A phenylalanine set in a helix, with tyrosines nearby and a polar asparagine two residues before it, is the most distinctive feature of this site on a DUF4116 domain-containing protein from Clostridioides. The binding partner is a helical minibinder of 63 residues. All structures and binding effects described here are predicted by computation, not measured in a laboratory.

Target sequence, possibly one domain of the protein: MKYIKDQTEEMCLESIKQNPFTIYYVNEQLDEICREALRQNKNTIEYIKDKEKYLEEFDIKYLKKQGKVREVIAIKENEEWLFTVGCQFKMTKEKFIYRIHTDNGGFNLSLGINVHRKVYLNFLEQFD

Starting binder: NEYDFSEEEREVLKEIAKAALENGDDYFDYAIPKFAKKFGKKSISQMLSAHKLAKEYIKELKQ

Structure prediction before any mutation:
């Protein structure tokens, strides 16, 4: 999808240095452009198409989307792991566990939710 | 003026700024791309301006 017409690498890098979340509007997310966005703010990973390339380097933990299981991005800030799922930005582990057990924030408690819950809880075992 | 956004587009930015007050200072920059379909065709420089304009709206809301 082309949002922004006629971009040079230099223009993209300059925009990202001013605000790293402008990575979303970059049509061709070249490696140096992605790395610059991530160096400024790891949460820009949300908008990077080839995010798996950068996870280990930037110490980002990632639960890949699996059917009805939503992707989860975990980033450590100020010695605390914070979890992002769509519009649920930077949840604490405790808040994420709460939402897994309720329908608040878009988690469904219908039949099959126990399977979804187990996948999320297993992912969370790696965090203190 | 220096921001090329319609009244409707500005209202989107104001609503996101209002949500940012409840969700933390960096929420707005994270959130604007989630609403990108509500903006007409824009260059990357114009969308950078959206992020700057949102910061102005946040300041207004904090007064």
């Amino acid at each position: 999808m082309k949002y922004i017409k006629d971009q040079t690498e230099e223009m993209c890098l300059e925009s990202i240095k001013q605000n790293p979340f402008t990575i979303y509007y970059v049509n061709e997310q070249l490696d140096e452009i992605c790395r610059e966005a991530l160096r400024q703010n790891k949460n820009t990973i949300e908008y990077i198409k080839d995010k798996e390339k950068y996870l280990e380097e930037f110490d980002i933990k990632y639960l890949k989307k699996q059917g009805k299981v939503r992707e989860v991005i975990a980033i450590k800030e100020n010695e605390e792991w914070l979890f992002t799922v769509g519009c649920q930005f930077k949840m604490t582990k405790e808040k994420f566990i709460y939402r897994i057990h309720t329908d608040n924030g878009g988690f469904n408690l219908s039949l099959g939710i126990n399977v979804h819950r187990k996948v999320y809880l297993n992912f969370l075992e790696q965090f203190d | 003026n220096e921001y090329d956004f319609s009244e409707e587009e500005r209202e989107v930015l104001k609503e996101i700024a209002k949500a940012a007050l409840e969700n933390g200072d960096d929420y707005f920059d994270y959130a604007i791309p989630k609403f990108a379909k509500k903006f007409g065709k824009k260059s990357i420089s114009q969308m950078l301006s959206a992020h700057k304009l949102a910061k102005e709206y946040i300041k207004e809301l904090k007064q």

That phenylalanine is the target's Phe21. The binder's second helix lies across it, reaching the target's Phe89 and Lys90 on one side and Tyr24 and Tyr47 on the other. Its third helix meets the target's Gln18, Asn19, Thr22 and Tyr25. Each trial mutates the best design so far, called the template, and is compared with it.

The first trial changes binder tyrosine 30 to methionine, and the modelled interface deteriorates sharply, leaving no reliable pose. Tyr30, in the second helix, rests against the target's Phe21, Glu46, Tyr47, Thr84 and Phe89 and hydrogen-bonds to the backbone of Gly86. Methionine is hydrophobic but has neither ring nor hydroxyl, so it probably cannot replace that combination.

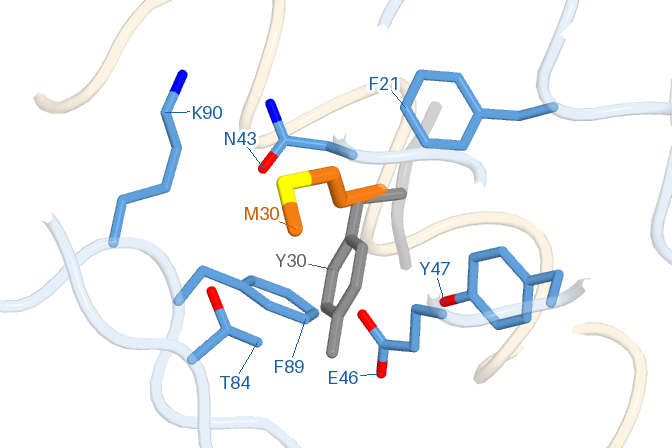
Binder tyrosine 30 to methionine near the target's Phe21, Tyr47 and Phe89, with the old side chain gray, the new one orange and target residues blue. Here and below, any dashes link polar atoms that lie close in one sampled model; some don't hold up in repeat predictions, and the text doesn't count them.

Changing binder methionine 47 to phenylalanine brings a large predicted loss. Met47, in the third helix, leans on the target's Tyr25. A rigid ring may fit this starting arrangement less easily than a flexible chain, but there is no trustworthy model of the mutant complex to confirm it.

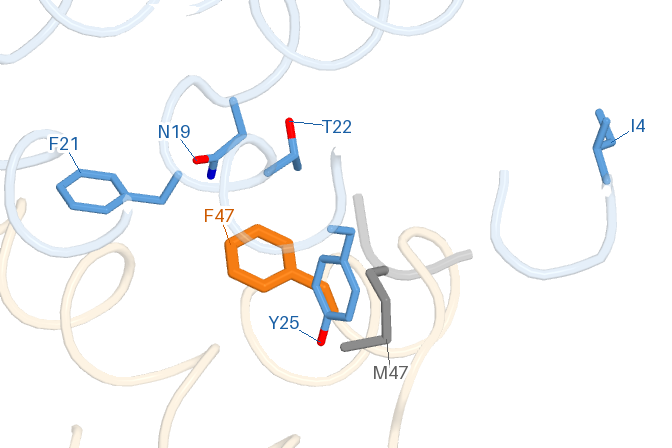
Binder methionine 47 to phenylalanine, with the target's Phe21, Thr22 and Tyr25.

Binder aspartate 29 to glutamine ranks far lower, with no dependable placement on the target. Asp29, in the second helix, hydrogen-bonds to the target's Asn19 and touches Phe21. Glutamine is longer and neutral yet can still form hydrogen bonds, so these contacts do not explain the size of the effect.

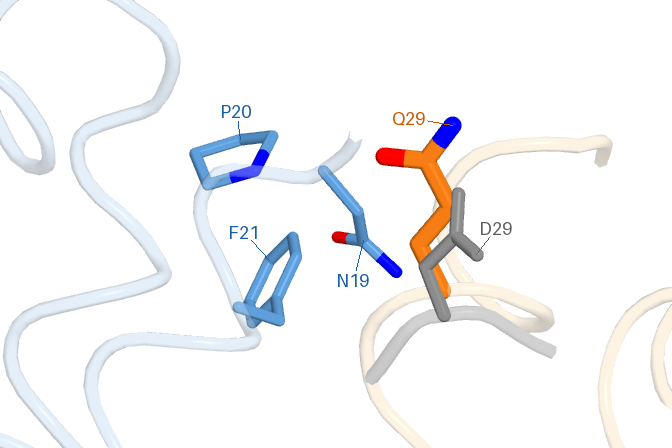
Binder aspartate 29 to glutamine, with the target's Asn19, Pro20 and Phe21.

Together, binder tyrosine 30 to threonine, alanine 36 to serine and isoleucine 44 to alanine are predicted to impair binding severely. No convincing pose remains. Besides removing the Tyr30 ring, the mutations add a hydroxyl where Ala36 meets the target's Tyr3 and Tyr24, and shorten a side chain that covers its Ile4 and Ser15. Each could contribute.

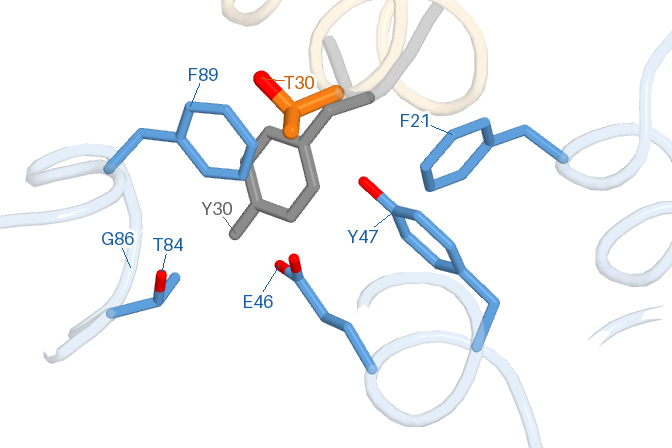
Binder tyrosine 30 to threonine, with the target's Phe21, Tyr47, Gly86 and Phe89.

With binder proline 33 to phenylalanine, the modelled interface improves greatly. Pro33, in the second helix, touches the target's Tyr24 and Tyr47; phenylalanine keeps both and also reaches Phe21. The ring probably fills this aromatic cluster more completely, and removing a proline may favor a regular helix. The pose shifts: binder Asp26 and Tyr27 leave the target's Phe89, binder Lys37 settles against Tyr24, and binder Asp29 gains Pro20 while its bond to Asn19 becomes a backbone one. This design becomes the template.

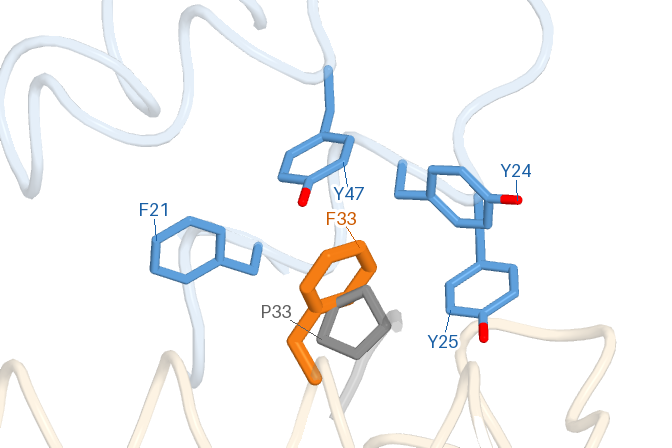
Binder proline 33 to phenylalanine, with the target's Phe21, Tyr24 and Tyr47.

Combining binder aspartate 29 to glutamine, lysine 37 to arginine and serine 45 to glutamate gives a clear predicted gain. Gln29 keeps the aspartate's contacts and adds a hydrogen bond to the target's Asn41. Arg37 lies against the target's Tyr24 as lysine did, and position 45 makes no lasting contact with either side chain. Binder Asp26 regains the target's Phe89 and forms a backbone hydrogen bond with Asn41, though it also nears the like-charged Glu77.

No single mutation can take the credit. Still, glutamine 29 fared badly on the starting design and is accommodated here, perhaps because the shifted pose brings Asn41 within reach. All three mutations enter the template.

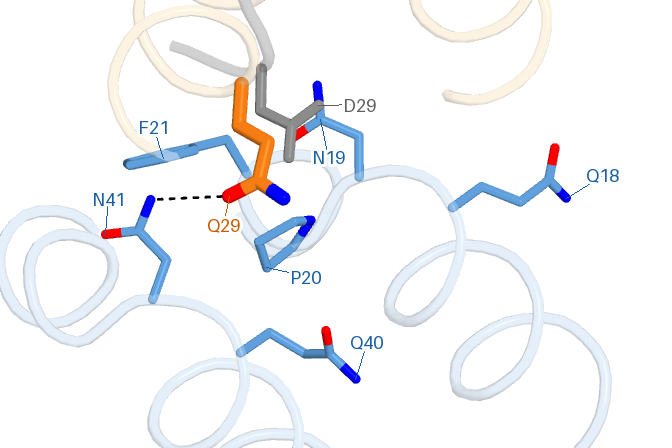
Binder aspartate 29 to glutamine, with the target's Asn19, Phe21 and Asn41.

Binder glutamine 29 to tryptophan is predicted to destabilize the complex. The ring still covers the target's Asn19, Pro20 and Phe21, but only touches Asn41 where glutamine hydrogen-bonded to it. Binder Asp26 and Tyr27 both lose contact with the target's Phe89, suggesting that so bulky a group disturbs its neighbors.

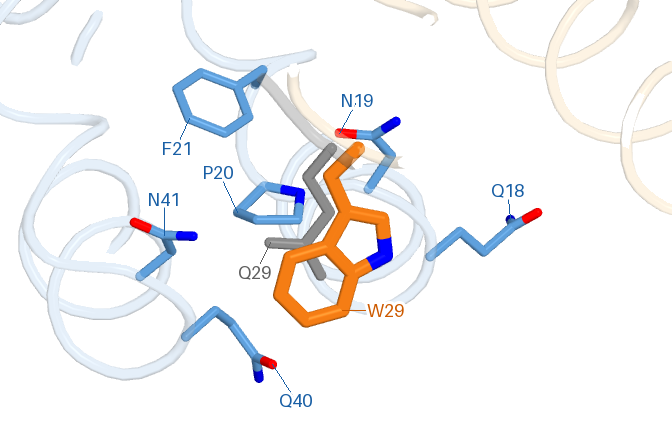
Binder glutamine 29 to tryptophan, with the target's Pro20, Phe21 and Asn41.

The ranking stays about level with binder alanine 31 to methionine, methionine 47 to phenylalanine and histidine 51 to threonine. Position 31 remains out of steady contact. Phe47 covers the same target residues as Met47 now does, Asn19, Phe21, Thr22 and Tyr25, while Thr51 preserves the histidine's hydrogen bond to Asn19. Nearby contacts are both gained and lost. Phenylalanine 47 is thus tolerated here, possibly because of the new pose or the accompanying mutations. The template is retained.

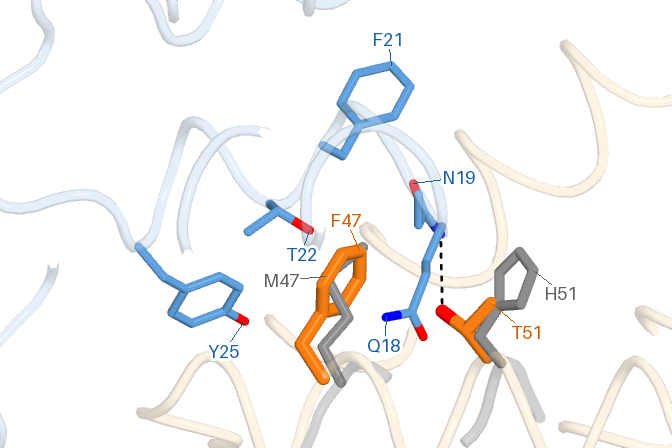
Binder methionine 47 to phenylalanine and histidine 51 to threonine, with the target's Asn19, Phe21 and Tyr25.

Binder aspartate 26 to glutamine leaves predicted binding essentially unchanged, and is not adopted. Asp26, in the second helix, forms a salt bridge with the target's Lys90 but sits near Glu77. Glutamine hydrogen-bonds to Lys90 and the backbone of Gln40, and keeps the contacts with Asn41 and Phe89. Losing the attraction may be offset by removing the repulsion and adding these bonds.

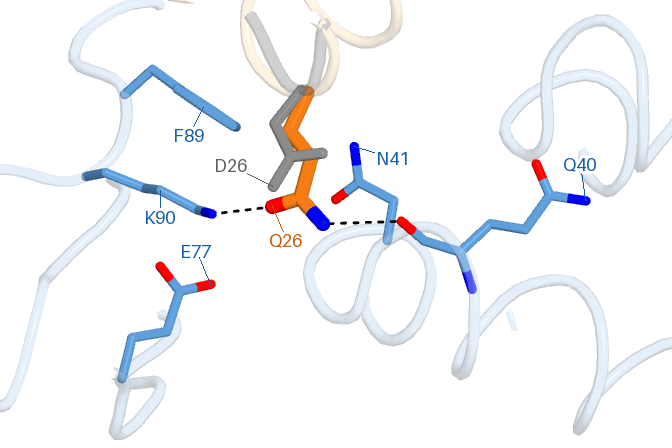
Binder aspartate 26 to glutamine, with the target's Gln40, Glu77 and Lys90.

Binder aspartate 26 to isoleucine ranks lower. Isoleucine only grazes the target's Gln40, Asn41 and Lys90, and its side chain cannot hydrogen-bond to them. Binder Tyr27 loses the target's Phe89, and binder Tyr30 its bond to Gly86. Taken with the glutamine result, this suggests that the position needs polarity more than charge.

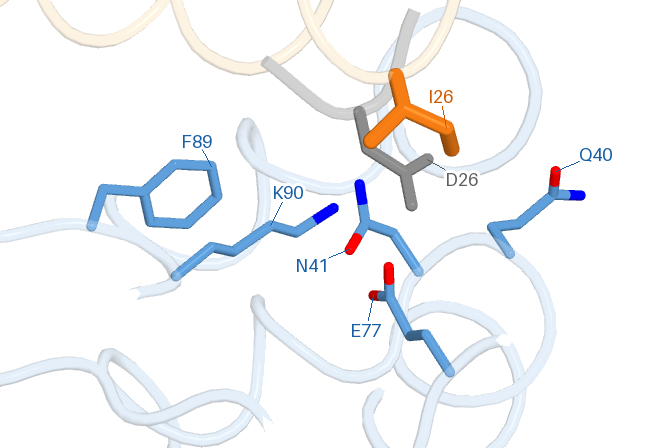
Binder aspartate 26 to isoleucine, with the target's Gln40, Asn41 and Lys90.

A steep predicted loss follows binder tyrosine 30 to valine, lysine 41 to isoleucine and isoleucine 44 to asparagine, and the binder can no longer be placed reliably. Valine lacks the ring that spans the target's Phe21, Thr84 and Phe89. Lys41, in a binder loop, has a backbone hydrogen bond with the target's Tyr25, and asparagine puts a polar group where Ile44 covers Ser15, Thr22 and Tyr25. The effects cannot be separated, though losing Tyr30 was already costly on its own in the starting design.

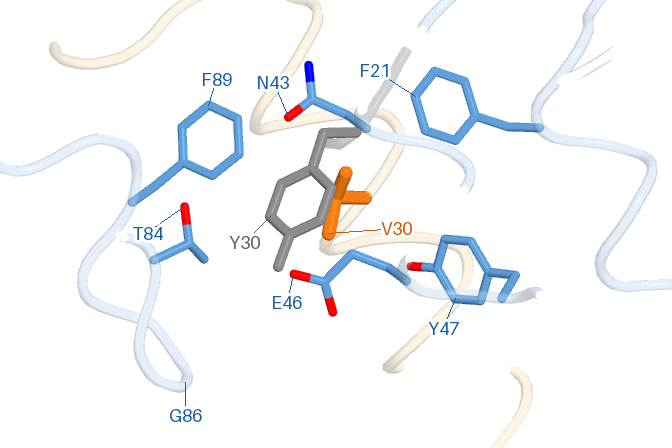
Binder tyrosine 30 to valine, with the target's Phe21, Thr84, Gly86 and Phe89.

With binder isoleucine 32 to serine, phenylalanine 33 to tryptophan and histidine 51 to leucine, the modelled interface deteriorates markedly. Ser32 gains a hydrogen bond to the target's Asn19, which isoleucine only brushed. Trp33 keeps the aromatic contacts, adds the target's Tyr25 and hydrogen-bonds to Tyr47. Leu51, however, gives up the histidine's bond to Asn19 and scarcely reaches the surface. That loss is a plausible cause, though not an isolated one; added contacts evidently do not guarantee a better design.

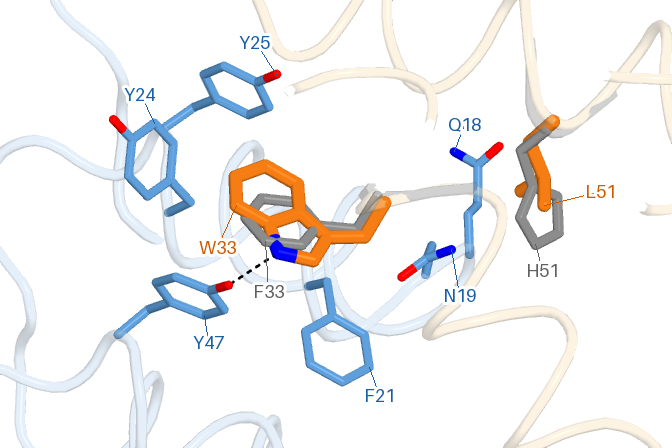
Binder phenylalanine 33 to tryptophan and histidine 51 to leucine, with the target's Asn19, Phe21, Tyr24 and Tyr47.

Binder arginine 37 to glycine makes little predicted difference. The contact with the target's Tyr24 disappears, while binder Lys34 gains a hydrogen bond to the target's Tyr47. The arginine's packing appears dispensable or easily compensated, and the template stands.

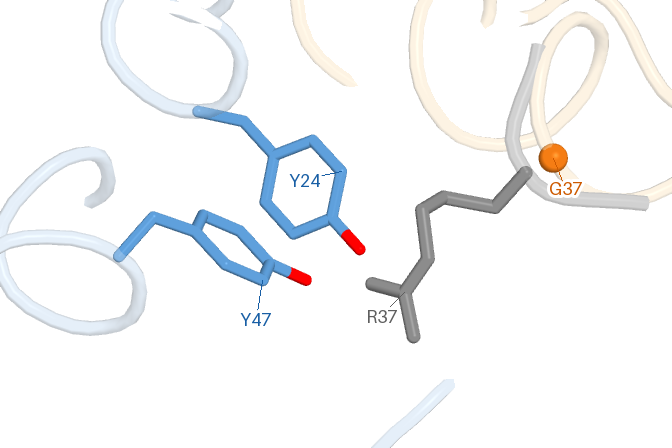
Binder arginine 37 to glycine, with the target's Tyr24 and Tyr47.

Binder glutamine 29 to isoleucine ranks about the same and is not carried forward. Isoleucine retains the backbone hydrogen bond with the target's Asn19 and the packing against Asn19, Pro20 and Phe21. The bond to Asn41 goes, as do binder Asp26's contacts with the target's Asn41, Phe89 and like-charged Glu77. The Asn41 bond therefore seems optional, and tryptophan's poorer showing may owe more to its size.

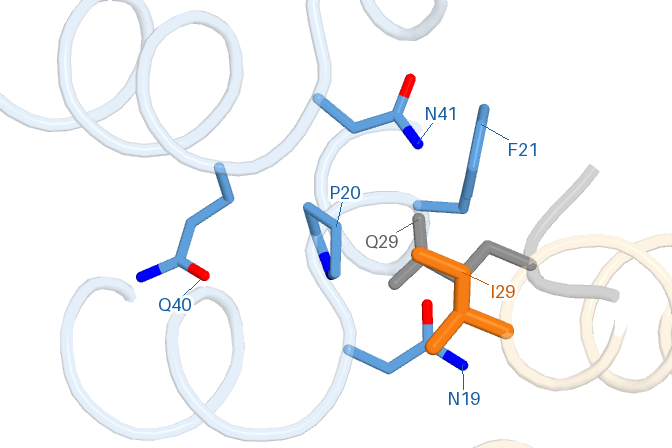
Binder glutamine 29 to isoleucine, with the target's Asn19, Pro20, Phe21 and Asn41.

Binder glutamine 29 to phenylalanine, tyrosine 30 to tryptophan and lysine 52 to tyrosine are together predicted to impair binding. Phe29 loses the bond to the target's Asn41. Trp30 keeps the target's Phe21 and Phe89 and reaches Cys87, but loses Thr84 and the Gly86 hydrogen bond. Tyr52 bonds to the target's Gln18, which lysine hardly touched, while binder Leu48 loses Gln18 and binder Ile44 loses Tyr25. The larger rings may fit poorly, though none can be singled out.

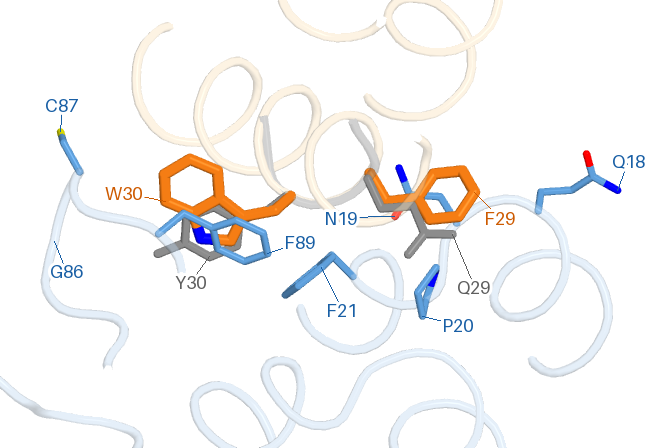
Binder glutamine 29 to phenylalanine and tyrosine 30 to tryptophan, with the target's Phe21, Gly86, Cys87 and Phe89.

Changing binder leucine 48 to asparagine, histidine 51 to leucine and lysine 52 to leucine is predicted to destabilize the complex strongly. Asn48 trades packing against the target's Ser15, Gln18 and Thr22 for a hydrogen bond to Gln18. Neither new leucine holds a steady contact, so position 51 again loses its bond to the target's Asn19. Binder Met47 also leaves the target's Phe21. The third helix seems to lose both nonpolar and polar anchoring.

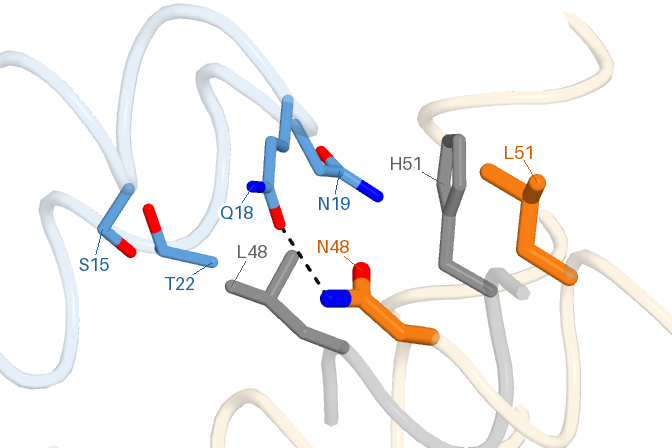
Binder leucine 48 to asparagine and histidine 51 to leucine, with the target's Ser15, Gln18, Asn19 and Thr22.

The best design overall carries proline 33 to phenylalanine, aspartate 29 to glutamine, lysine 37 to arginine and serine 45 to glutamate. It ranks far above the starting binder, and its interface is predicted with confidence.

Final binder: NEYDFSEEEREVLKEIAKAALENGDDYFQYAIFKFARKFGKKSIEQMLSAHKLAKEYIKELKQ

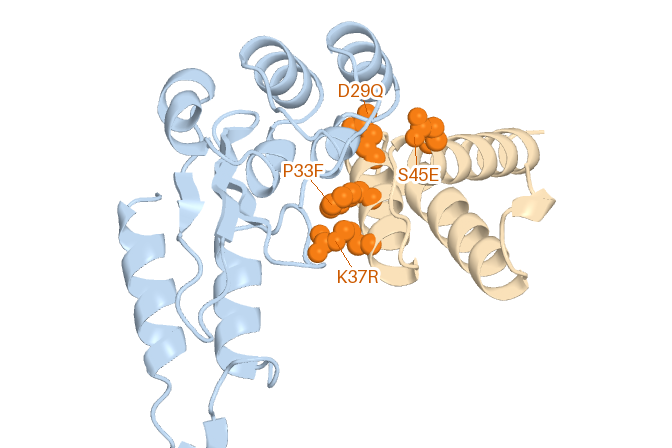
The whole final complex, with the target pale blue, the binder pale orange and the side chains that differ from the start as orange spheres.

For this target, the predictions favor two aromatic residues against its Phe21. Phenylalanine at binder position 33 also engages Tyr24 and Tyr47, while tyrosine at binder position 30 reaches Phe89 and bonds to the Gly86 backbone. Every design lacking that tyrosine ranks lower. Binder position 26 does best with a polar group facing the target's Lys90, and position 29 accepts glutamine or isoleucine once Phe33 is present. Position 37 is permissive.

On the binder's third helix, the predictions favor hydrophobic side chains at 44, 47 and 48 over the target's Ser15, Thr22 and Tyr25, and a hydrogen-bonding one at 51 for Asn19, although this evidence comes mostly from combined mutations. They argue against replacing Tyr30, against large rings at 29, and against purely nonpolar side chains at 26 or 51.